The starting design is a 63-residue minibinder set against small ribosomal subunit protein eS4 from Methanosphaera stadtmanae.

Target sequence: MANMGSRKHLKRFKAPKMWPIHKKEEVWTTKTSAGPHALEESIPLVMVLRDILGLAANSREAKIILNNSDVLVDGIPRKNHRFPVGFMDVISIPKINKTFRVLQDYKGRLVLKEIEEKDSTFKLVKILGKTTIKGGKTQLNLEGGRNIIADDDYKTGDVLLLNIPEQKISDSIKFEEGALGLITGGKHISEVGKIDEIKITQSSKSNTVLMETEEGSFLTLARYVFVVGQDKPVISLVGDN

Starting binder: MDFLDKDPDEFTDEDFLIEDLRQYADIYIFNESSEDPDEGARKYYKEKIFEATDALIEYLESQ

Predicted starting complex, target first:
Amino acid sequence: MANMGSRKHLKRFKAPKMWPIHKKEEVWTTKTSAGPHALEESIPLVMVLRDILGLAANSREAKIILNNSDVLVDGIPRKNHRFPVGFMDVISIPKINKTFRVLQDYKGRLVLKEIEEKDSTFKLVKILGKTTIKGGKTQLNLEGGRNIIADDDYKTGDVLLLNIPEQKISDSIKFEEGALGLITGGKHISEVGKIDEIKITQSSKSNTVLMETEEGSFLTLARYVFVVGQDKPVISLVGDN
Amino acid sequence: MDFLDKDPDEFTDEDFLIEDLRQYADIYIFNESSEDPDEGARKYYKEKIFEATDALIEYLESQ
């Protein structure tokens, strides 16, 4: 495996930096199956086992491992070797006592950050939109393909703490000035900074955010900001010990 | 004959061999067509293409 940074707690994916989160020009010959992540924002579970973790020599061995229910994604055993795995997913392999959170490195590649088992019971998900459904109830449309019915006044751009596998909201992090944001797109992917100013434009798609980091400030699109905490991140991030 | 649409639970040994080879080839080509190819990925997936090719040929010759 290529060693991209000598961080011993990270399991790096060897695939190209442009692995399909952002690429729309080509059809991958290995498709992900239907699931919580879009095709272009995920990798198939077989690549996690075979190429990232090295637990299987080939896809047939990976399928055998999966068929034994030895791999959990967000707390649920998955047998489909093409199951989509994406940002913020929790992967647990009890037989080797390893648990990981899927994050992005500075080149936008999906990486597995080893986490403690106590941190495997929840994941962070961004609210992408809200839909009114029958009976006047609100459905939150979450990043990663999830939808949750909630009566609370959550806003687009907020990040939820979801208990998994139950998919119940336990807390939230507001998208607001002063919050810590993890950048998920553009030039500054994987950087963490404080939201200094949110600039609202005529189109909410064009909203921008002034981010402050130890190395300076930069402007990014609001949709690239994933809030991870107020004073400190609520999860371990790439680069954390 | 499009294994991309085939139910994963119905995969034969040949299907798995073809999937490995195609997947490694696609990743290799994708890396090589980028503005800044990753050298580690180039080496790794090149080796995997050869390994998958040998495995597929060996299987076909055993039929």

The binder's first helix supplies most of the interface. Its Asp13, Glu19 and Asp20 form salt bridges with target Arg60, Arg82 and Arg50, respectively, and its Phe16 lies against target Ser59, Arg60 and Lys63. The preceding loop runs past target His81 and Arg82, and the second helix reaches target Asp51. All structures and binding changes here come from computation, not from the lab. Each trial modifies the current lead, the best design so far, and replacements always refer to the binder.

Trial 1 is Phe30Val + Asn31Val, in the first helix. Binder Phe30 rests on target Lys23 and Trp28, while Asn31 has no steady partner. Following these replacements, the binder is predicted to bind about as tightly as the start, which remains the current lead. Val30 meets target Trp19, Lys23 and Val27 in a shifted pose, so the aromatic ring appears dispensable.

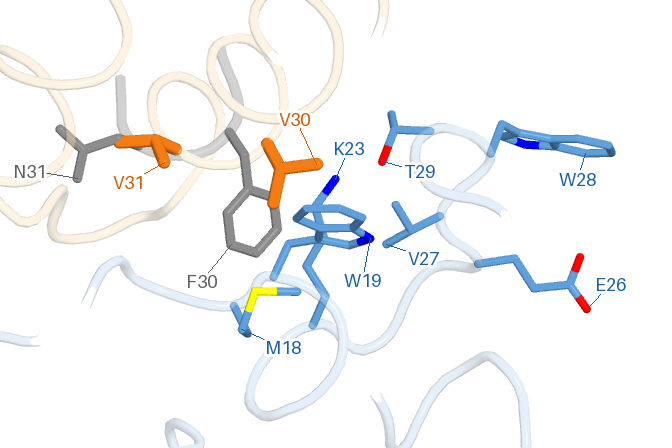
Phe30Val + Asn31Val near target Trp19, Lys23 and Trp28, with old side chains gray, new ones orange and target residues blue. These views use one predicted model apiece and draw its polar contacts as dashes; the text goes by what most predictions agree on, which may be fewer bonds.

Trial 2 is Phe16Asn + Tyr24Ile + Phe30Trp. Besides changing both phenylalanines described above, it removes a tyrosine that hydrogen-bonds to target Arg50 and Asp51. The predicted result is a large regression from the current lead. No reliable pose emerges. Losing aromatic packing at binder positions 16 and 24 is a plausible cause, but the three effects cannot be separated.

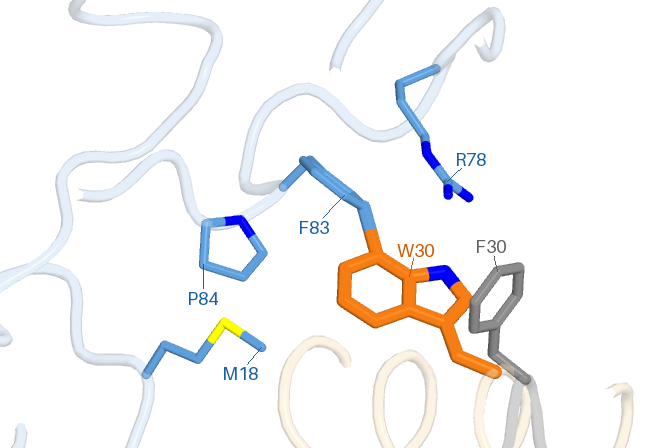
Phe30Trp near target Met18, Arg78 and Phe83, with the old binder overlaid on the new pose.

Trial 3 is Arg22Leu + Ala41Ile, one in each helix. Binder Arg22 grazes target Thr29, and Ala41 makes no lasting contact. For predicted binding, the pair is beneficial, and this variant becomes the current lead. Leu22 brushes target Phe13, and Ile41 brushes target Arg109. As the pose shifts, binder Tyr45 takes over hydrogen bonding to target Asp51 from binder Tyr24 and Tyr44. The gain may owe more to this reseating than to either light contact.

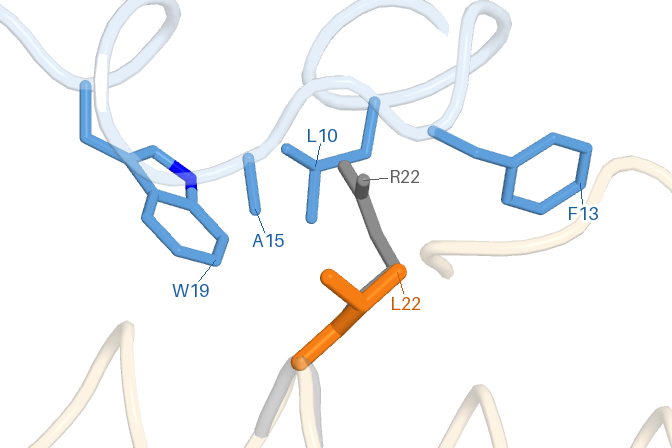
Arg22Leu near target Leu10, Phe13 and Trp19, with the old binder overlaid.

Trial 4 is Asp2Phe, in the opening loop. In the current lead, this aspartate forms salt bridges with target Arg7 and Arg82. With Asp2Phe, the binder is expected to rank far below the current lead. The ring settles against target Phe13, Pro44 and Arg82, but binder Leu4 and Lys6 lose their backbone hydrogen bonds to that arginine. In this setting, the new packing apparently cannot repay the lost polar contacts.

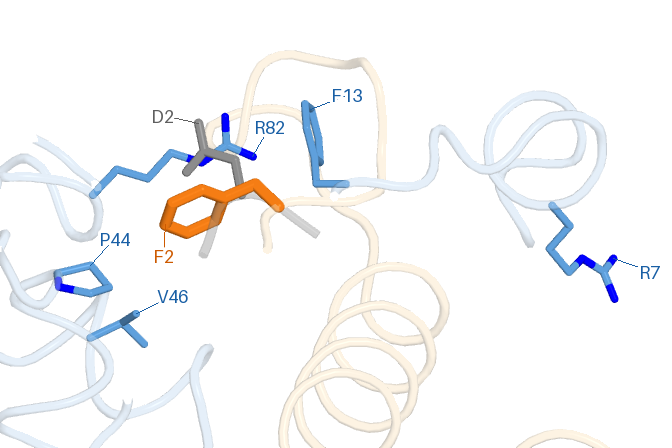
Asp2Phe among target Arg7, Phe13, Pro44 and Arg82.

Trial 5 is Glu19Tyr + Asp20Thr + Leu22Ile. Binder Glu19 engages target His81 and Arg82, Asp20 bonds to target Arg50 and Ser59, and Leu22 skims target Phe13. Relative to the current lead, the set is predicted to strongly disfavor complex formation. The binder cannot be placed with confidence, possibly because two carboxylates that complement target arginines disappear together.

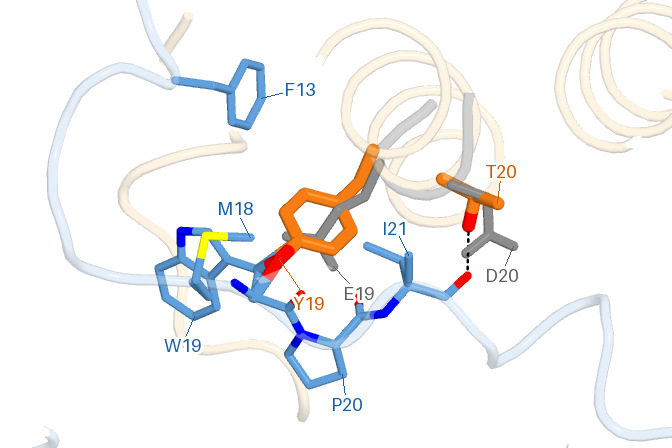
Glu19Tyr + Asp20Thr near target Phe13, Met18 and Trp19, with the old binder overlaid.

Trial 6 is Asp20Tyr + Phe30Tyr + Asp38Trp. Binder Asp20 pairs with target Arg50, Phe30 now just reaches target Ile21, and loop residue Asp38 pairs with target Lys107 and Arg109. Following these replacements, the binder is expected to bind far less tightly. Its position is uncertain, but bulky neutral rings are probably poor substitutes for small acids facing positive charges.

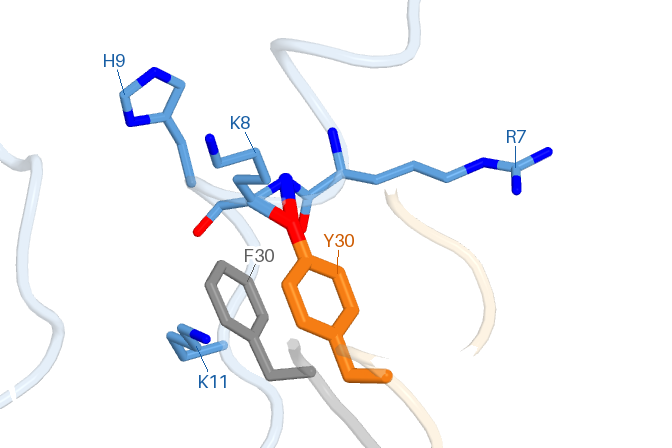
Phe30Tyr near target Arg7, His9 and Lys11, with the old binder overlaid.

Trial 7 is Phe11Met, at a loop position that leans on target His81 and Arg82. The predicted result is an improvement on the current lead, and the replacement is carried forward. Methionine touches the same residues only lightly, and binder Asp13 stops packing against target Arg60. A flexible side chain might let the loop settle better, but the contacts do not explain the gain.

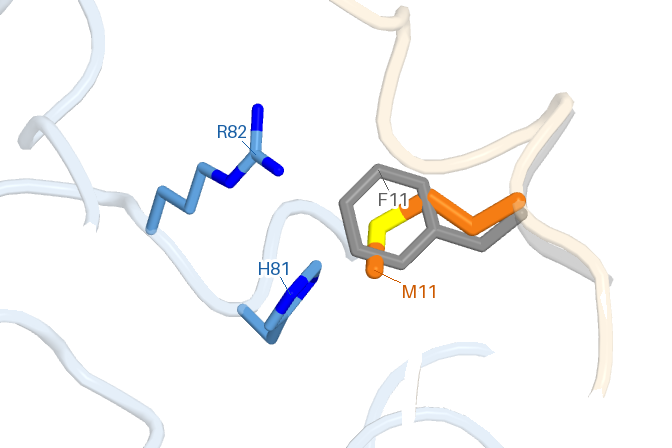
Phe11Met beside target His81 and Arg82, with the old binder overlaid.

Trial 8 is Ile27Val, trimming a first-helix residue in faint contact with target Met47 and Asp51. For predicted binding, the change is essentially inconsequential, and the current lead stays. Valine lies against target Pro16 in a shifted pose, while binder Met1 reaches target His9. The extra carbon of isoleucine seems to contribute little.

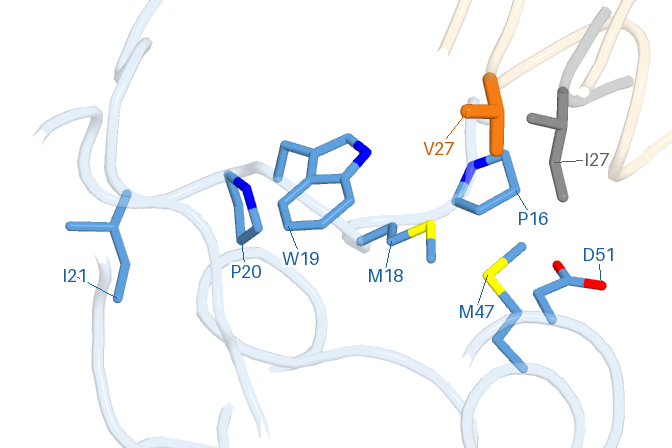
Ile27Val with target Pro16, Met47 and Asp51.

Trial 9 is Asp2Phe + Glu14Leu + Ala25Ile. None of the three original residues has a steady target partner in the current lead. With these replacements, the binder is expected to rank alongside the current lead, so they are not kept. Phe2 nestles against target Pro44, Val46 and Arg82. Unlike in trial 4, binder Asp2 has no salt bridges to lose, which may explain the tolerance, although the accompanying replacements could also matter.

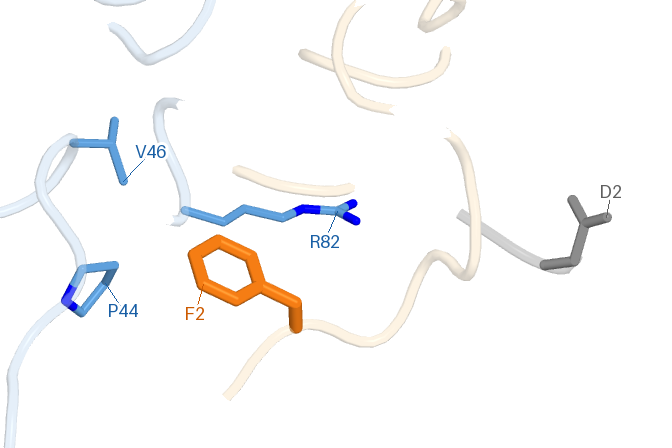
Asp2Phe near target Pro44, Val46 and Arg82, with the old binder overlaid.

Trial 10 is Pro8Gln + Phe16Trp. Binder Pro8 rests on target His81 and Arg82, while Phe16 covers target Ser59, Arg60, Lys63 and His81. Relative to the current lead, the pair is computed to make complex formation much less favorable. Gln8 adds hydrogen bonds to target Lys63, Lys79 and His81, and Trp16 keeps the same packing partners. However, binder Lys6 loses its backbone bond to target Arg82, and binder Asp9 its salt bridge to target Lys63. Removing the rigid proline or enlarging the ring may unsettle the loop despite the added bonds.

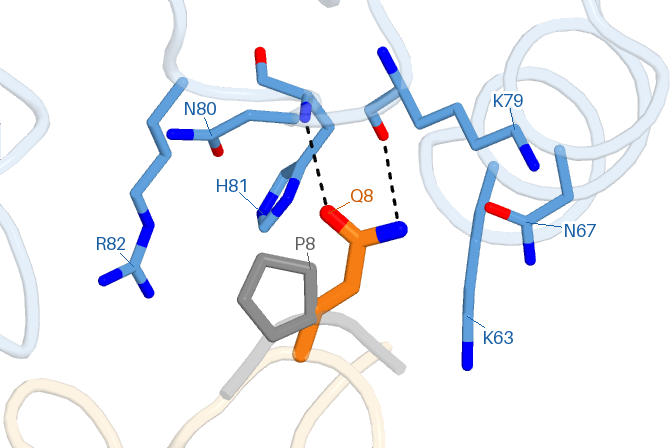
Pro8Gln beside target Lys63, Lys79 and His81.

Trial 11 is Ala25Ile alone, at a first-helix position without steady target contact. Following this replacement, predicted binding is about as tight as before, and the current lead is retained. The pose moves, but isoleucine finds no partner either, suggesting that bulk here adds little.

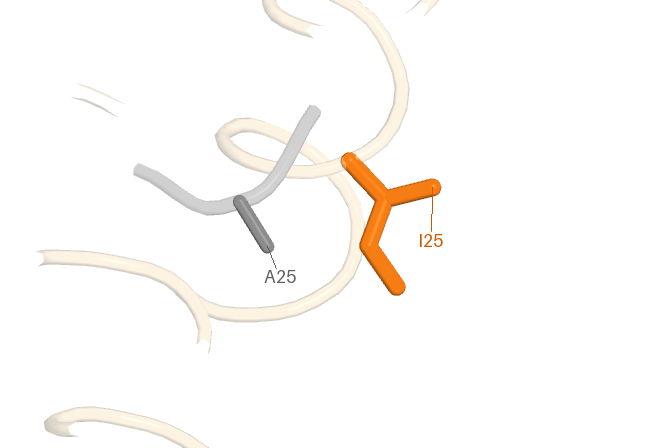
Ala25Ile, with no target residue close enough to be drawn.

Trial 12 is Ile27Phe, enlarging the side chain that grazes target Met47 and Asp51. The modelled result is a regression from the current lead. The ring contacts target Trp19, Trp28, Thr29 and Thr30, but binder Asp38 loses its salt bridge to target Arg109, and binder Asp20 its packing on target Asn58. Accommodating the ring seems to cost contacts elsewhere.

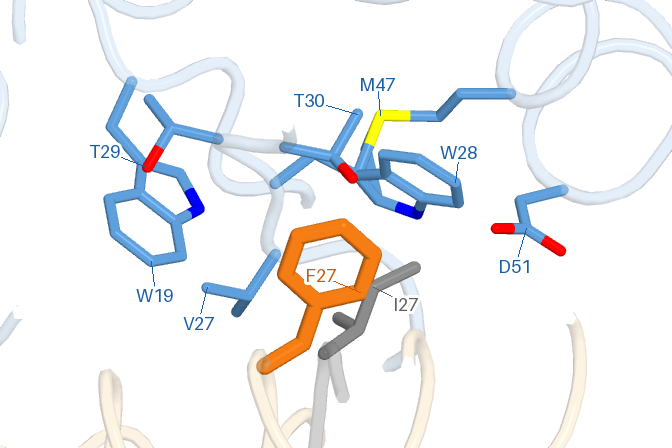
Ile27Phe among target Trp19, Trp28, Thr29 and Thr30.

Trial 13 is Ile27Asp + Asn31Asp, changing that same isoleucine and an asparagine with no regular partner. For predicted binding, the pair is very harmful. No dependable pose results. A carboxylate near target Met47 and Asp51 could suffer both desolvation and repulsion, though neither replacement is tested alone.

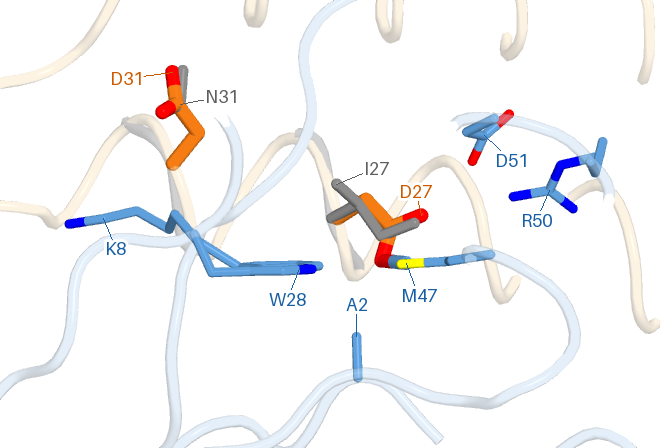
Ile27Asp + Asn31Asp with target Met47, Arg50 and Asp51, the old binder overlaid.

Trial 14 is Gln23Leu, at a first-helix residue that hydrogen-bonds to target Arg50. With Gln23Leu, the binder is predicted to rank below the current lead. Leucine only brushes target Val46 and Arg50, and binder Tyr44 slips off target Asp51. The likely problem is that a hydrocarbon cannot replace the amide's hydrogen bond.

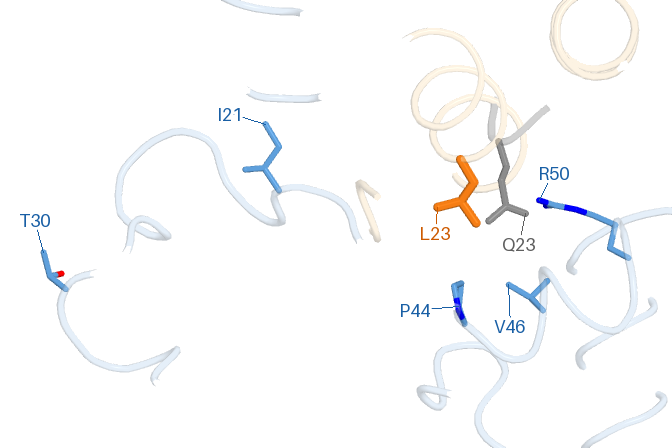
Gln23Leu near target Val46 and Arg50.

Trial 15 is Leu4Gln + Glu19Asn. Binder Leu4 lightly touches target Arg82, while Glu19 forms a salt bridge with that arginine and a hydrogen bond with target His81. Relative to the current lead, the pair is expected to disfavor complex formation sharply. The pose is unresolved. As in trial 5, losing the acid at binder position 19 is a reasonable suspect, but it is not isolated.

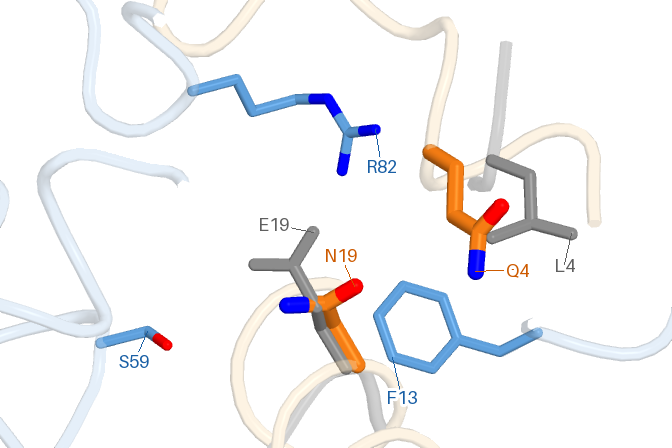
Leu4Gln + Glu19Asn with target Phe13, Ser59 and Arg82, the old binder overlaid.

Trial 16 is Asp2Phe + Ile27Val + Ser33Leu. Binder Asp2 and Ser33 lack steady partners, and Ile27 skims target Met47 and Asp51. Following these replacements, the binder is predicted to bind slightly more tightly, and it becomes the current lead. Phe2 rests on target Phe13, Val27 grazes target Met47, and Leu33 just reaches target Trp28 and Thr30. Binder Phe3 also settles onto target Pro44 and Arg82. Added nonpolar packing may explain the small gain, with no single replacement earning the credit.

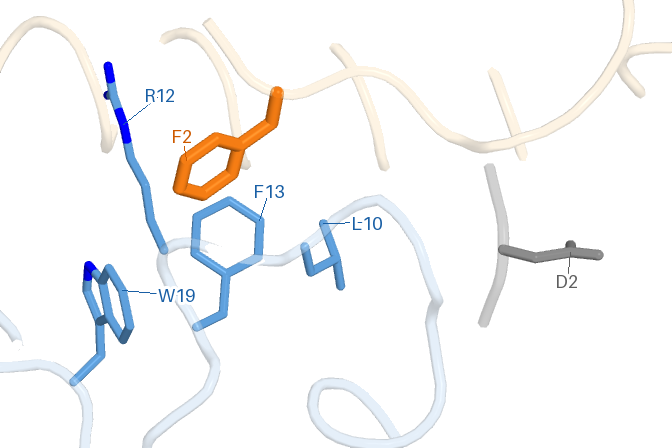
Asp2Phe near target Leu10, Arg12 and Phe13, with the old binder overlaid.

The best design overall carries Asp2Phe + Phe11Met + Arg22Leu + Ile27Val + Ser33Leu + Ala41Ile, from trials 3, 7 and 16, and ranks far above the start in predicted binding.

Its sequence is: MFFLDKDPDEMTDEDFLIEDLLQYADVYIFNELSEDPDEGIRKYYKEKIFEATDALIEYLESQ

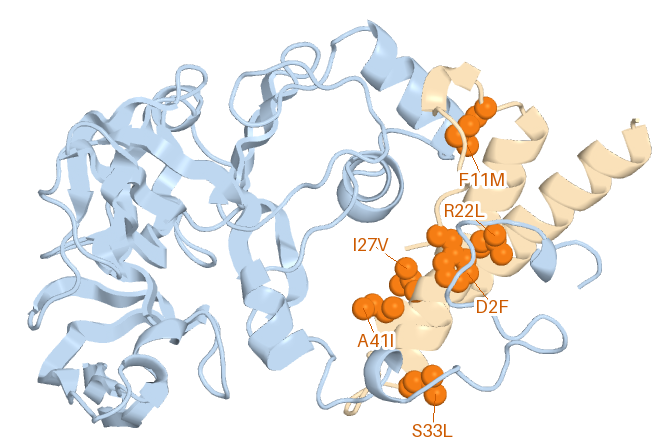
The final complex, with the target pale blue, the binder pale orange and side chains that differ from the start as orange spheres.

For this target, the predictions favor a binder that meets basic residues with acids: Asp9 to target Lys63, Asp13 to target Arg60, Glu19 to target Arg82, Asp20 to target Arg50, and Asp36 and Asp38 to the target's Lys107 and Arg109 patch. Every variant lacking binder Glu19 or Asp20 fares far worse, though always alongside other replacements. Binder positions 23 and 24 suit hydrogen-bonding side chains facing target Arg50, as does position 45 facing target Asp51. Binder Pro8 and Phe16 supply packing worth preserving, while the backbone at binder positions 4 and 6 holds target Arg82.

Around this core, the predictions favor methionine over phenylalanine at binder position 11, the nonpolar pair at 22 and 41, and valine or isoleucine at 27. Phenylalanine at binder position 2 appears acceptable where it displaces no salt bridge. They argue against a large ring at 27, paired acids at 27 and 31, leucine at 23, and new contacts that come at the expense of the established salt bridges.